# Fitting a minibinder to a Microviridae DNA-binding protein

An isoleucine at the start of a helix gives this site its character: a branched, hydrophobic side chain that the binder approaches with both a loop and a strand. It belongs to our target, a DNA-binding protein from unclassified Microviridae, of which the sequence may represent one domain. All structures and binding outcomes here are computed, not measured.

Target sequence: MNNVICAIYDEKTQVYFGVHESPTIGHAIRQFGDHVKNPNSPLNRHPGDYKLYRIGSMDPTSGLIKQELTPVYLSTALDFLQPITLTPVTTTDEILKSSVEKNVSNTNSRIVNKK

Starting minibinder, 94 residues: SSKTIKISKKDLKKIEKLIKKEFGVKKVKVELLNGDKIGDEIVVPADAKELSFRVTGPNLKDVDPEDIAKIIAKVIKKDLGGAEIALFLQLINQ

In silico complex, binder last:
């Protein structure tokens, strides 16, 4: 299972910088958002200039790095200076179970044959 | 047993349609941020810890993100081959 390798693209200078590894894309996006919200960061002062990209992956057991053929856009710094919703990490089975459990619980309450 | 998860562009468009219909939103863009684009599919290793989606559209600020996650999960369940995988969602109101 591979970690993601990300970098920040500066649209004004047209260069990538800040190469970093994260266990998941969600983790990378949260970290990027934290840097954007830091008033001492250039990402906070010039948010129109910066975007987060996935540029590769790394297998943590072998150390092998796989480069993206083309950097993959993940997020924009401006998004974090406006209302944005990031979900908690939740599995597909838990998401679908929650819907079913709500329906079953509602039915059981009405029937009350179980108390 | 599946060694990869394959999610088609057609599936992404179906998710967009369902979100528009369910919440009355005029424009919705759904992007899967994992994996490699191969033709009309995005191929993700079956052992991936999460699938990361970016959903952009107007008036999404009032939408419960769990309802968006449910739509996504229902559409892609057929592609998971029984794998249990986490969903991460960026919900952008634009």
């Amino acid at each position: 299972m591979n970690n993601v390798i990300c970098a920040i693209y500066d649209e004004k200078t047209q260069v990538y910088f800040g190469v970093h590894e994260s266990p998941t894309i969600g983790h990378a996006i949260r970290q990027f958002g934290d840097h954007v919200k830091n008033p001492n960061s250039p990402l906070n002062r010039h948010p129109g200039d910066y975007k987060l990209y996935r540029i590769g992956s790394m297998d943590p057991t072998s150390g092998l790095i796989k480069q993206e053929l083309t950097p993959v856009y993940l997020s924009t710094a401006l998004d974090f200076l406006q209302p944005i919703t990031l979900t908690p990490v939740t599995t597909t089975d838990e998401i679908l179970k929650s819907s079913v459990e709500k329906n079953v619980s509602n039915t059981n309450s009405r029937i009350v044959n179980k108390k | 047993s599946s060694k990869t998860i394959k999610i088609s562009k057609k599936d992404l468009k179906k998710i967009e349609k369902l979100i528009k219909k369910e919440f009355g939103v005029k424009k919705v863009k759904v992007e899967l941020l994992n994996g490699d684009k191969i033709g009309d599919e995005i191929v993700v290793p079956a052992d991936a810890k999460e699938l990361s989606f970016r959903v952009t559209g107007p008036n999404l600020k009032d939408v419960d993100p769990e309802d968006i996650a449910k739509i996504i999960a229902k559409v892609i369940k057929k592609d998971l081959g029984g794998a249990e995988i986490a969903l991460f969602l960026q919900l952008i109101n634009q």

That isoleucine is target Ile25. Nearby, the binder's last strand pairs with the target backbone between Thr85 and Thr90, while its second helix lies against the target helix that begins at Thr92. Each step makes substitutions in the parent sequence, the best binder so far, and only an improvement replaces it.

## Step 1: Ala73→Glu

Ala73→Glu is predicted to reduce affinity. The small helical alanine sits against target Thr92 and Leu96. With glutamate the pose shifts, and the new side chain meets target Val112 and forms a salt bridge with Arg110, while binder Gly35 loses its hydrogen bond to target Arg54. A charge probably suits the original, largely nonpolar contact poorly.

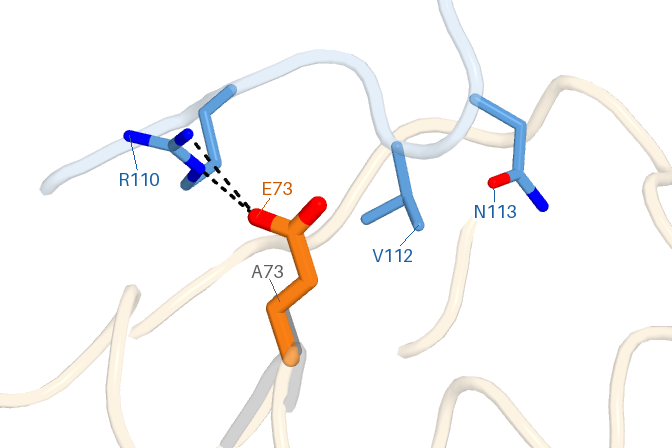
Ala73→Glu near target Arg110, Val112 and Asn113, with the old binder laid onto the new pose, the old side chain gray, the new one orange and target residues blue. These views use one predicted model apiece and draw its polar contacts as dashes; the text goes by what most predictions agree on, which may be fewer bonds.

## Step 2: Asn34→Asp

Following Asn34→Asp, the binder is expected to hold the target more tightly. The loop asparagine only grazes target Ile25 and Arg54, whereas aspartate settles against Ile25. Binder Glu50 also gains a hydrogen bond to target Thr24, though Lys70 leaves target Ser99. No salt bridge appears, so the benefit may come from better seating around Ile25. Asp34 joins the parent sequence.

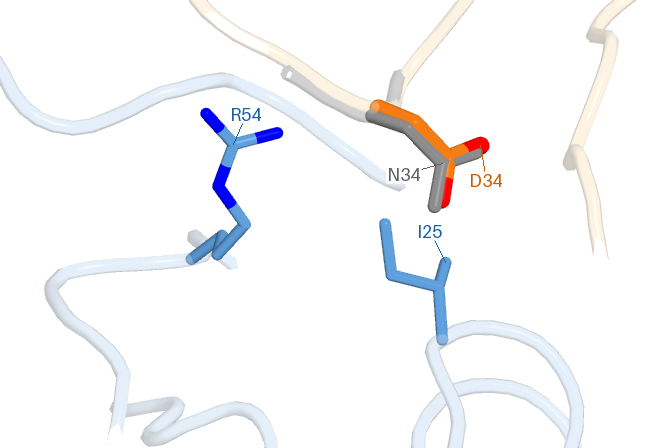
Asn34→Asp beside target Ile25 and Arg54.

## Step 3: Asp34→Glu and Asn93→Ile

For Asp34→Glu with Asn93→Ile, the computed verdict is a badly impaired binder. Glu34 still rests against target Ile25, and Ile93, at the end of the last strand, merely brushes target Gln82 and Pro83. Binder Ala73 and Lys77 lose contact with target Ile95 and Leu96, respectively. These modest changes do not explain so large a drop.

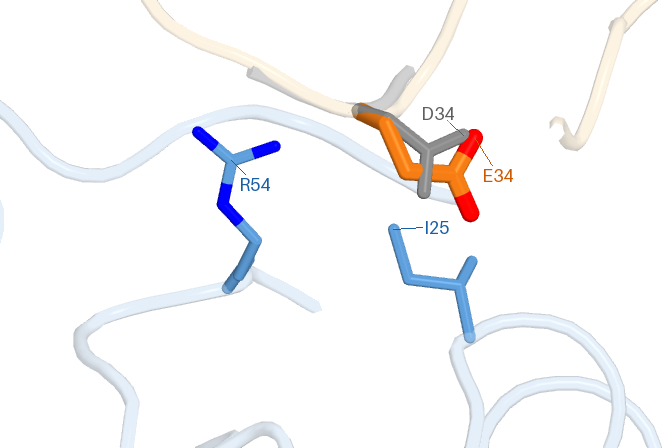
Asp34→Glu beside target Ile25 and Arg54.

## Step 4: Asp36→Ile and Leu89→Tyr

With Asp36→Ile and Leu89→Tyr, predicted binding decreases. In the parent sequence, Asp36 reaches from a short strand to form a salt bridge with target Arg54, despite the like charge of target Glu68 nearby. Isoleucine makes no lasting contact. Tyr89 keeps the backbone pairing with target Thr87 and adds packing there. The lost bridge is a plausible cost, but the substitutions cannot be separated.

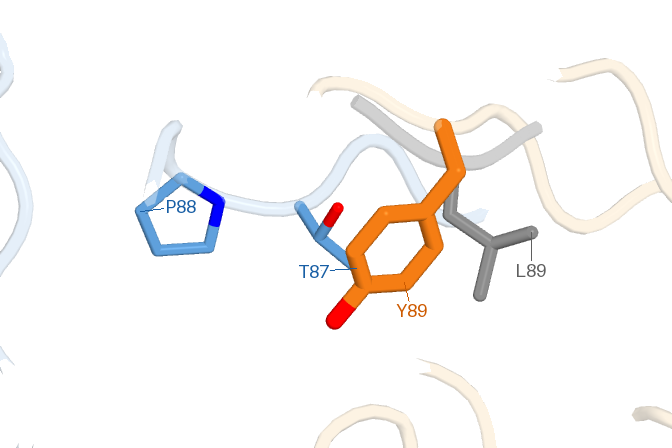
Leu89→Tyr beside target Thr87 and Pro88.

## Step 5: Phe88→Thr, Leu89→Ser and Gln90→Ala

Phe88→Thr, Leu89→Ser and Gln90→Ala together sharply reduce predicted affinity, and the model cannot place the binder reliably. All lie in the last strand. Phe88 normally covers target Gly26, Ile29 and Leu86, Leu89 pairs with target Thr87, and Gln90 adds packing and hydrogen bonds to target Leu74 and Ser75. Smaller side chains presumably leave the hydrophobic patch uncovered.

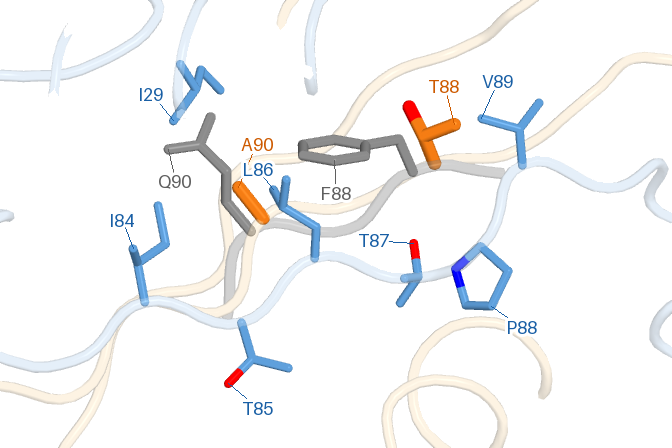
Phe88→Thr and Gln90→Ala with target Ile29 and the stretch from Ile84 to Val89.

## Step 6: Lys70→Glu, Glu84→Asn and Leu91→Ile

After Lys70→Glu, Glu84→Asn and Leu91→Ile, the binder is predicted to bind more tightly. Helical Lys70 lay against target Ile95; glutamate instead hydrogen-bonds to target Ser99 and forms a salt bridge with Lys102. In the binder's loop, Glu84 simply leaned on target Thr91, while asparagine hydrogen-bonds to it and to the backbone of Thr92 and Asp93. Ile91 preserves leucine's pairing with target Thr85.

Better charge matching seems likely, since an acid now faces a lysine and a neutral amide faces an acidic helix tip. No substitution can take sole credit, and all three are carried forward.

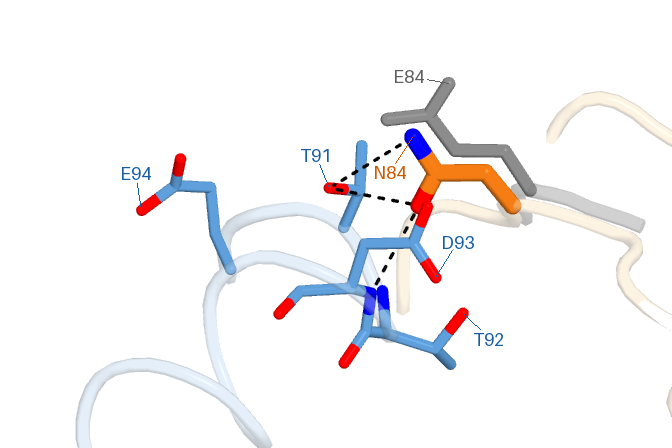
Glu84→Asn beside target Thr91, Thr92, Asp93 and Glu94.

## Step 7: Ala48→Val, Arg54→Val and Asn84→Asp

The prediction for Ala48→Val, Arg54→Val and Asn84→Asp is a severely impaired binder, with no dependable pose. Loop residue Ala48 hardly reaches target Met1. The binder's Arg54, however, extends from a strand to hydrogen-bond with target Tyr73 and form a salt bridge with Asp79, and valine can do neither. Asp84 would also return negative charge beside target Asp93. Either could contribute.

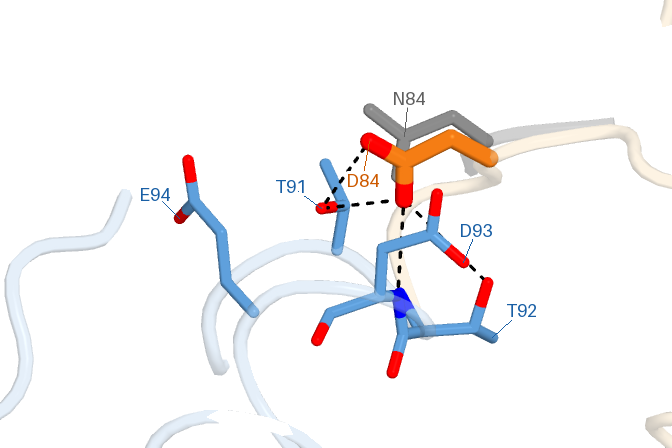
Asn84→Asp with target Thr91, Thr92, Asp93 and Glu94.

## Step 8: Arg54→Ile, Asp67→Ile and Ala83→Asn

Modelled binding falls steeply with Arg54→Ile, Asp67→Ile and Ala83→Asn, and the placement becomes uncertain. The isoleucines remove the charges behind binder Arg54's bridge to target Asp79 and helical Asp67's bridge to target Lys102. Loop residue Ala83 only skimmed target Thr92 and Asp93, so the lost charge pairs are the likelier cause.

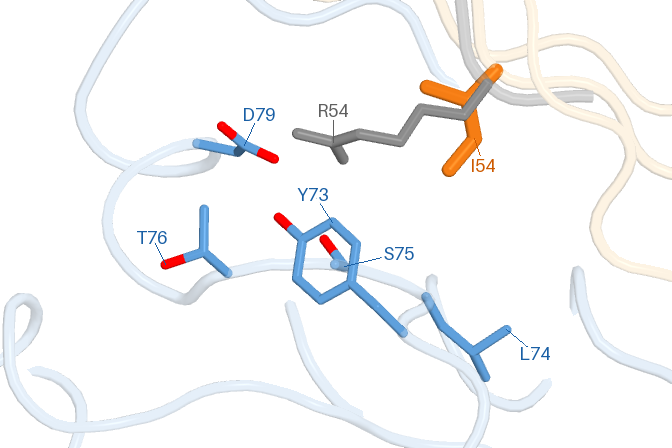
Arg54→Ile near target Tyr73, Leu74 and Asp79, with the variant laid onto the parent's pose.

## Step 9: Arg54→Ile and Lys61→Arg

Arg54→Ile with Lys61→Arg is strongly affinity-reducing in the model, which again finds no trustworthy arrangement. Lys61→Arg conserves charge in a loop that scarcely meets target Pro83. Suspicion therefore falls on binder position 54, where a short, branched hydrocarbon cannot reproduce arginine's reach or polar contacts with target Tyr73 and Asp79.

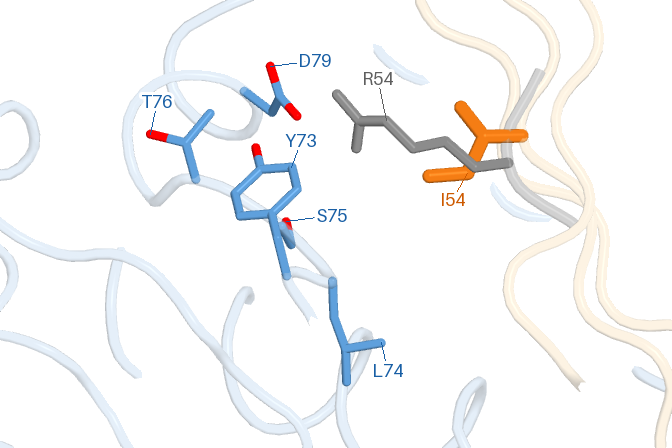
Arg54→Ile with target Tyr73, Leu74, Ser75, Thr76 and Asp79.

## Step 10: Phe88→Met

Following Phe88→Met, the binder is expected to bind far less tightly. The ring's packing against target Gly26, Ile29 and Leu86 gives way to glancing contacts with Arg30, Thr87 and Val89, and binder Glu50 loses its hydrogen bond to target Thr24. This lone substitution suggests that hydrophobicity is not enough. A broad, flat ring probably fits the space beside the target glycine better than a flexible chain.

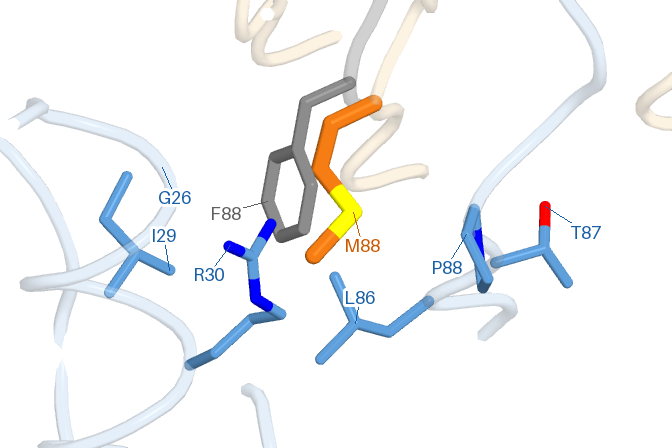
Phe88→Met among target Gly26, Ile29, Arg30 and Leu86.

## Step 11: Asp47→Tyr, Glu50→Lys and Ala86→Leu

Asp47→Tyr, Glu50→Lys and Ala86→Leu yield a greatly impaired binder by prediction, without a settled pose. Asp47 lies only loosely near target Met1, and Ala86 near target Val89 to Thr91. Loop residue Glu50 has more to lose, since it hydrogen-bonds to target Thr24 and the backbone of Gly26. An acid generally suits the amino end of a helix, so lysine may be mismatched there, though added bulk at the other positions could also matter.

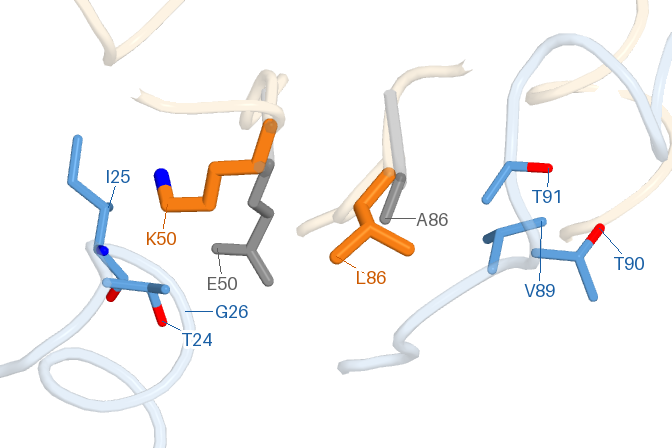
Glu50→Lys and Ala86→Leu near target Thr24 to Gly26 and Val89 to Thr91, with the variant laid onto the parent's pose.

## Step 12: Ala73→Trp and Phe88→Gln

Predicted binding drops heavily with Ala73→Trp and Phe88→Gln, and no convincing complex emerges. Tryptophan may crowd target Ile95 and Leu96, where alanine fits closely. Glutamine meanwhile offers a polar amide to the hydrophobic patch around target Ile29 and Leu86. Both readings agree with the earlier single substitutions.

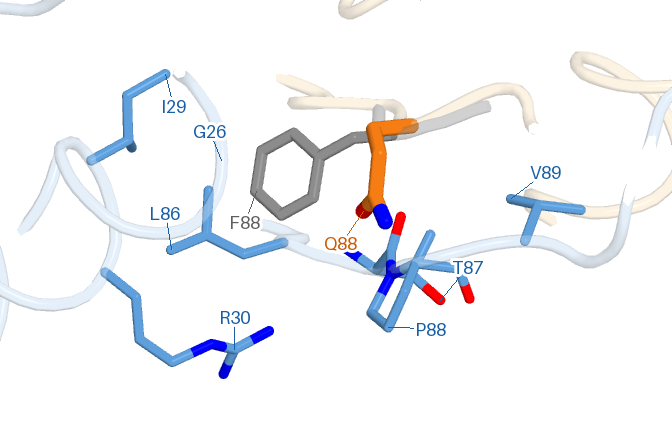
Phe88→Gln near target Gly26, Ile29 and Leu86, with the variant laid onto the parent's pose.

## Step 13: Glu50→Asn, Glu70→Ser and Phe88→Glu

Glu50→Asn, Glu70→Ser and Phe88→Glu cut computed affinity drastically and leave the binding mode unresolved. The first two remove the acids that engage target Thr24 and Lys102, and the last puts a charge where the ring covered target Ile29 and Leu86. Given the methionine result, losing Phe88 could be sufficient.

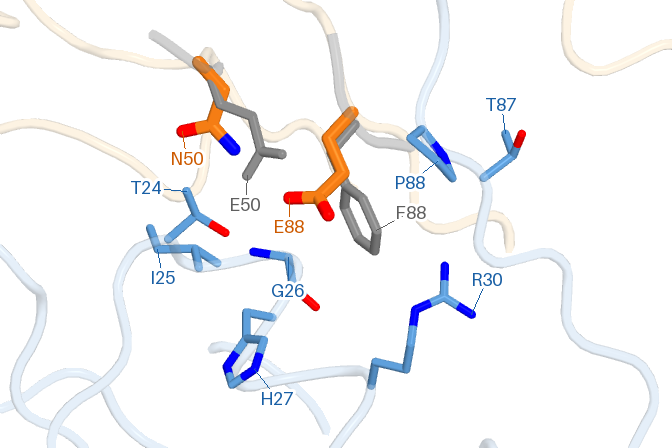
Phe88→Glu and Glu50→Asn near target Thr24, Gly26, Arg30 and Pro88, with the variant laid onto the parent's pose.

## Step 14: Asp36→Ser and Ala48→Tyr

After Asp36→Ser and Ala48→Tyr, the binder is predicted to bind less tightly. Asp36 now forms its salt bridge with target Lys66, and serine makes no stable contact in its place. Tyr48 finds no partner either, where alanine grazed target Met1. As in step 4, the acid's bridge seems to outweigh repulsion from target Glu68, though again it does not change alone.

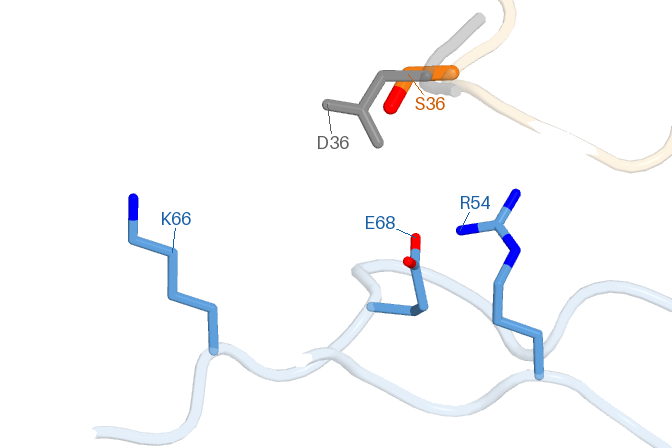
Asp36→Ser near target Arg54, Lys66 and Glu68.

## Step 15: Ala86→Pro and Gln90→Tyr

For Ala86→Pro with Gln90→Tyr, the computed verdict is an improved binder. Proline turns a marginal contact into packing against target Thr91. Tyrosine keeps glutamine's contacts with target Ile29, Leu86 and Ser75, and trades a hydrogen bond to the Leu74 backbone for one to Asp79. Binder Arg54 takes over that backbone bond, giving up its hydrogen bond to target Tyr73 and its bridge to Asp79, while binder Phe88 gains contact with target Pro88.

Fuller packing along the strand may underlie the gain. Both substitutions enter the parent sequence.

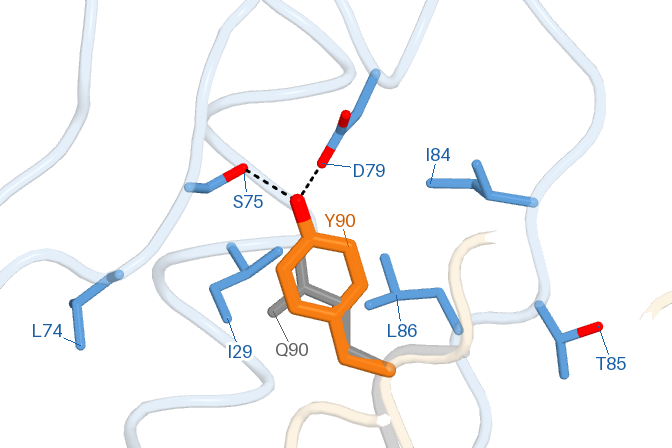
Gln90→Tyr among target Ile29, Ser75, Asp79 and Leu86.

## Step 16: Ala83→Lys and Asn93→Ala

Modelled binding decreases with Ala83→Lys and Asn93→Ala. Lys83 only brushes target Thr92 and forms no bridge to nearby Asp93, while Ala93 loses a faint contact with target Gln82. Elsewhere binder Asp36 loses its bridge to target Lys66, but other contacts appear, so the cause is unclear.

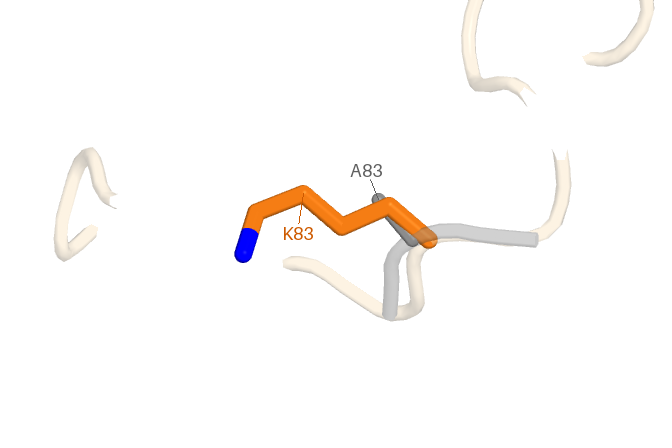
Ala83→Lys, with no target residue close enough to be drawn.

## Step 17: Val55→Ile, Tyr90→Met and Gln94→Asn

Val55→Ile, Tyr90→Met and Gln94→Asn are roughly affinity-neutral in the prediction. Strand position 55 makes no steady contact with either side chain, and terminal position 94 stays peripheral, near target Gln82. Methionine gives up tyrosine's hydrogen bonds but retains the packing and adds target Ile84. Binder Arg54 recovers its bridge to target Asp79, perhaps compensating. The parent sequence stands.

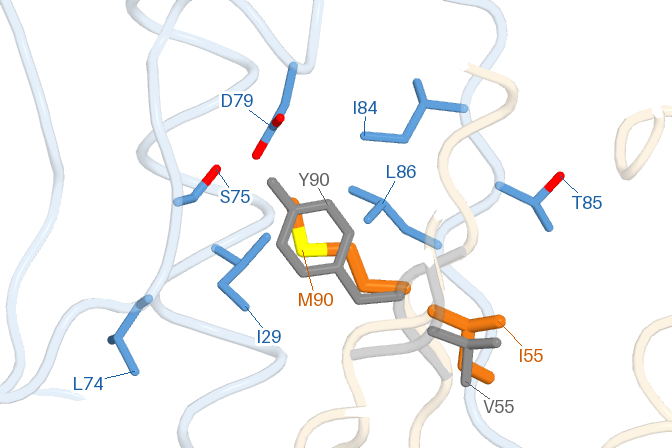
Tyr90→Met and Val55→Ile, with target Ile29, Ser75, Asp79, Ile84 and Leu86.

## Step 18: Tyr90→Met

Following Tyr90→Met alone, the binder is expected to bind about as tightly as the parent sequence. Methionine lies against target Ile29, Ser75, Asp79, Ile84 and Leu86, and binder Arg54 regains its polar contacts with target Tyr73 and Asp79. Tyrosine's hydroxyl thus appears dispensable when a sizeable side chain fills the space and the arginine serves Asp79. Tyr90 stays.

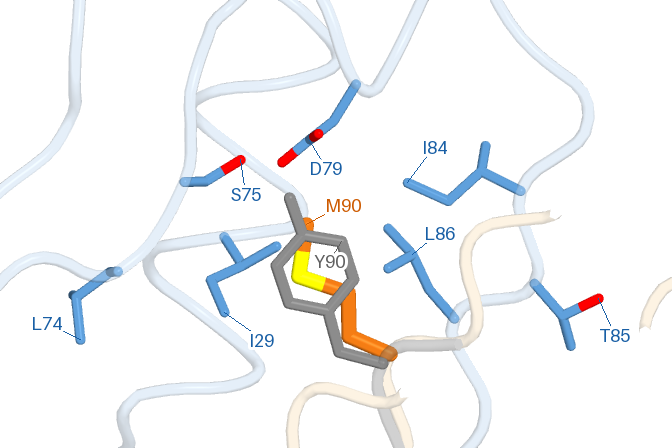
Tyr90→Met among target Ile29, Ser75, Asp79, Ile84 and Leu86.

## Step 19: Thr4→Val, Asp34→Asn and Asn84→Pro

The prediction for Thr4→Val, Asp34→Asn and Asn84→Pro is an impaired binder. Position 4, in the first strand, makes no lasting target contact. Asn34 slips from target Ile25 and binder Glu50 loses its hydrogen bond to target Thr24, undoing the gains of step 2. Pro84 still touches target Thr91 and Asp93 but lacks asparagine's hydrogen bonds. Both loop substitutions plausibly contribute.

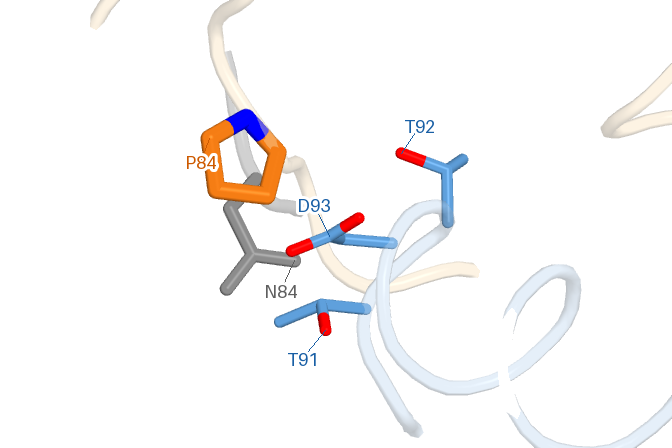
Asn84→Pro beside target Thr91, Thr92 and Asp93.

## The resulting design

The best binder comes from step 15 and carries Asn34→Asp, Lys70→Glu, Glu84→Asn, Ala86→Pro, Gln90→Tyr and Leu91→Ile. It is predicted to bind far better than the starting design, with a confidently modelled interface.

Final sequence: SSKTIKISKKDLKKIEKLIKKEFGVKKVKVELLDGDKIGDEIVVPADAKELSFRVTGPNLKDVDPEDIAEIIAKVIKKDLGGANIPLFLYIINQ

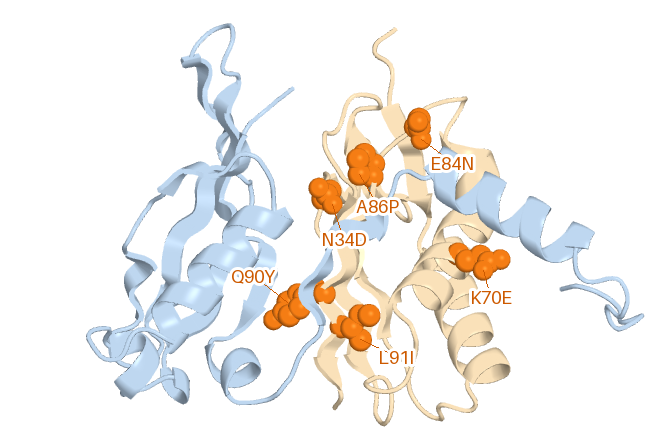
The whole final complex, with the target pale blue, the binder pale orange and side chains that differ from the start shown as orange spheres.

## What this target wants

The predictions favor a binder strand, spanning positions 85 to 91, that pairs with the target backbone from Thr85 to Thr92 and covers the adjoining hydrophobic patch. Binder position 88 wants phenylalanine against target Gly26 and Leu86. Position 90 accepts tyrosine or methionine against target Ile29.

Around this core, the models favor binder Asp34 beside target Ile25, a small Ala73 against target Ile95 and Leu96, and a long, polar Arg54 near target Tyr73 and Leu74. With less certainty, because they change only in combination, they also favor binder Asp36 near target Lys66, Glu50 at target Thr24, Glu70 facing target Lys102, and Asn84 and Pro86 at target Thr91.

The predictions argue against replacing the binder's Phe88, putting charge or bulk at 73, placing short hydrophobic residues at 54, or stripping the acids from 36 and 50.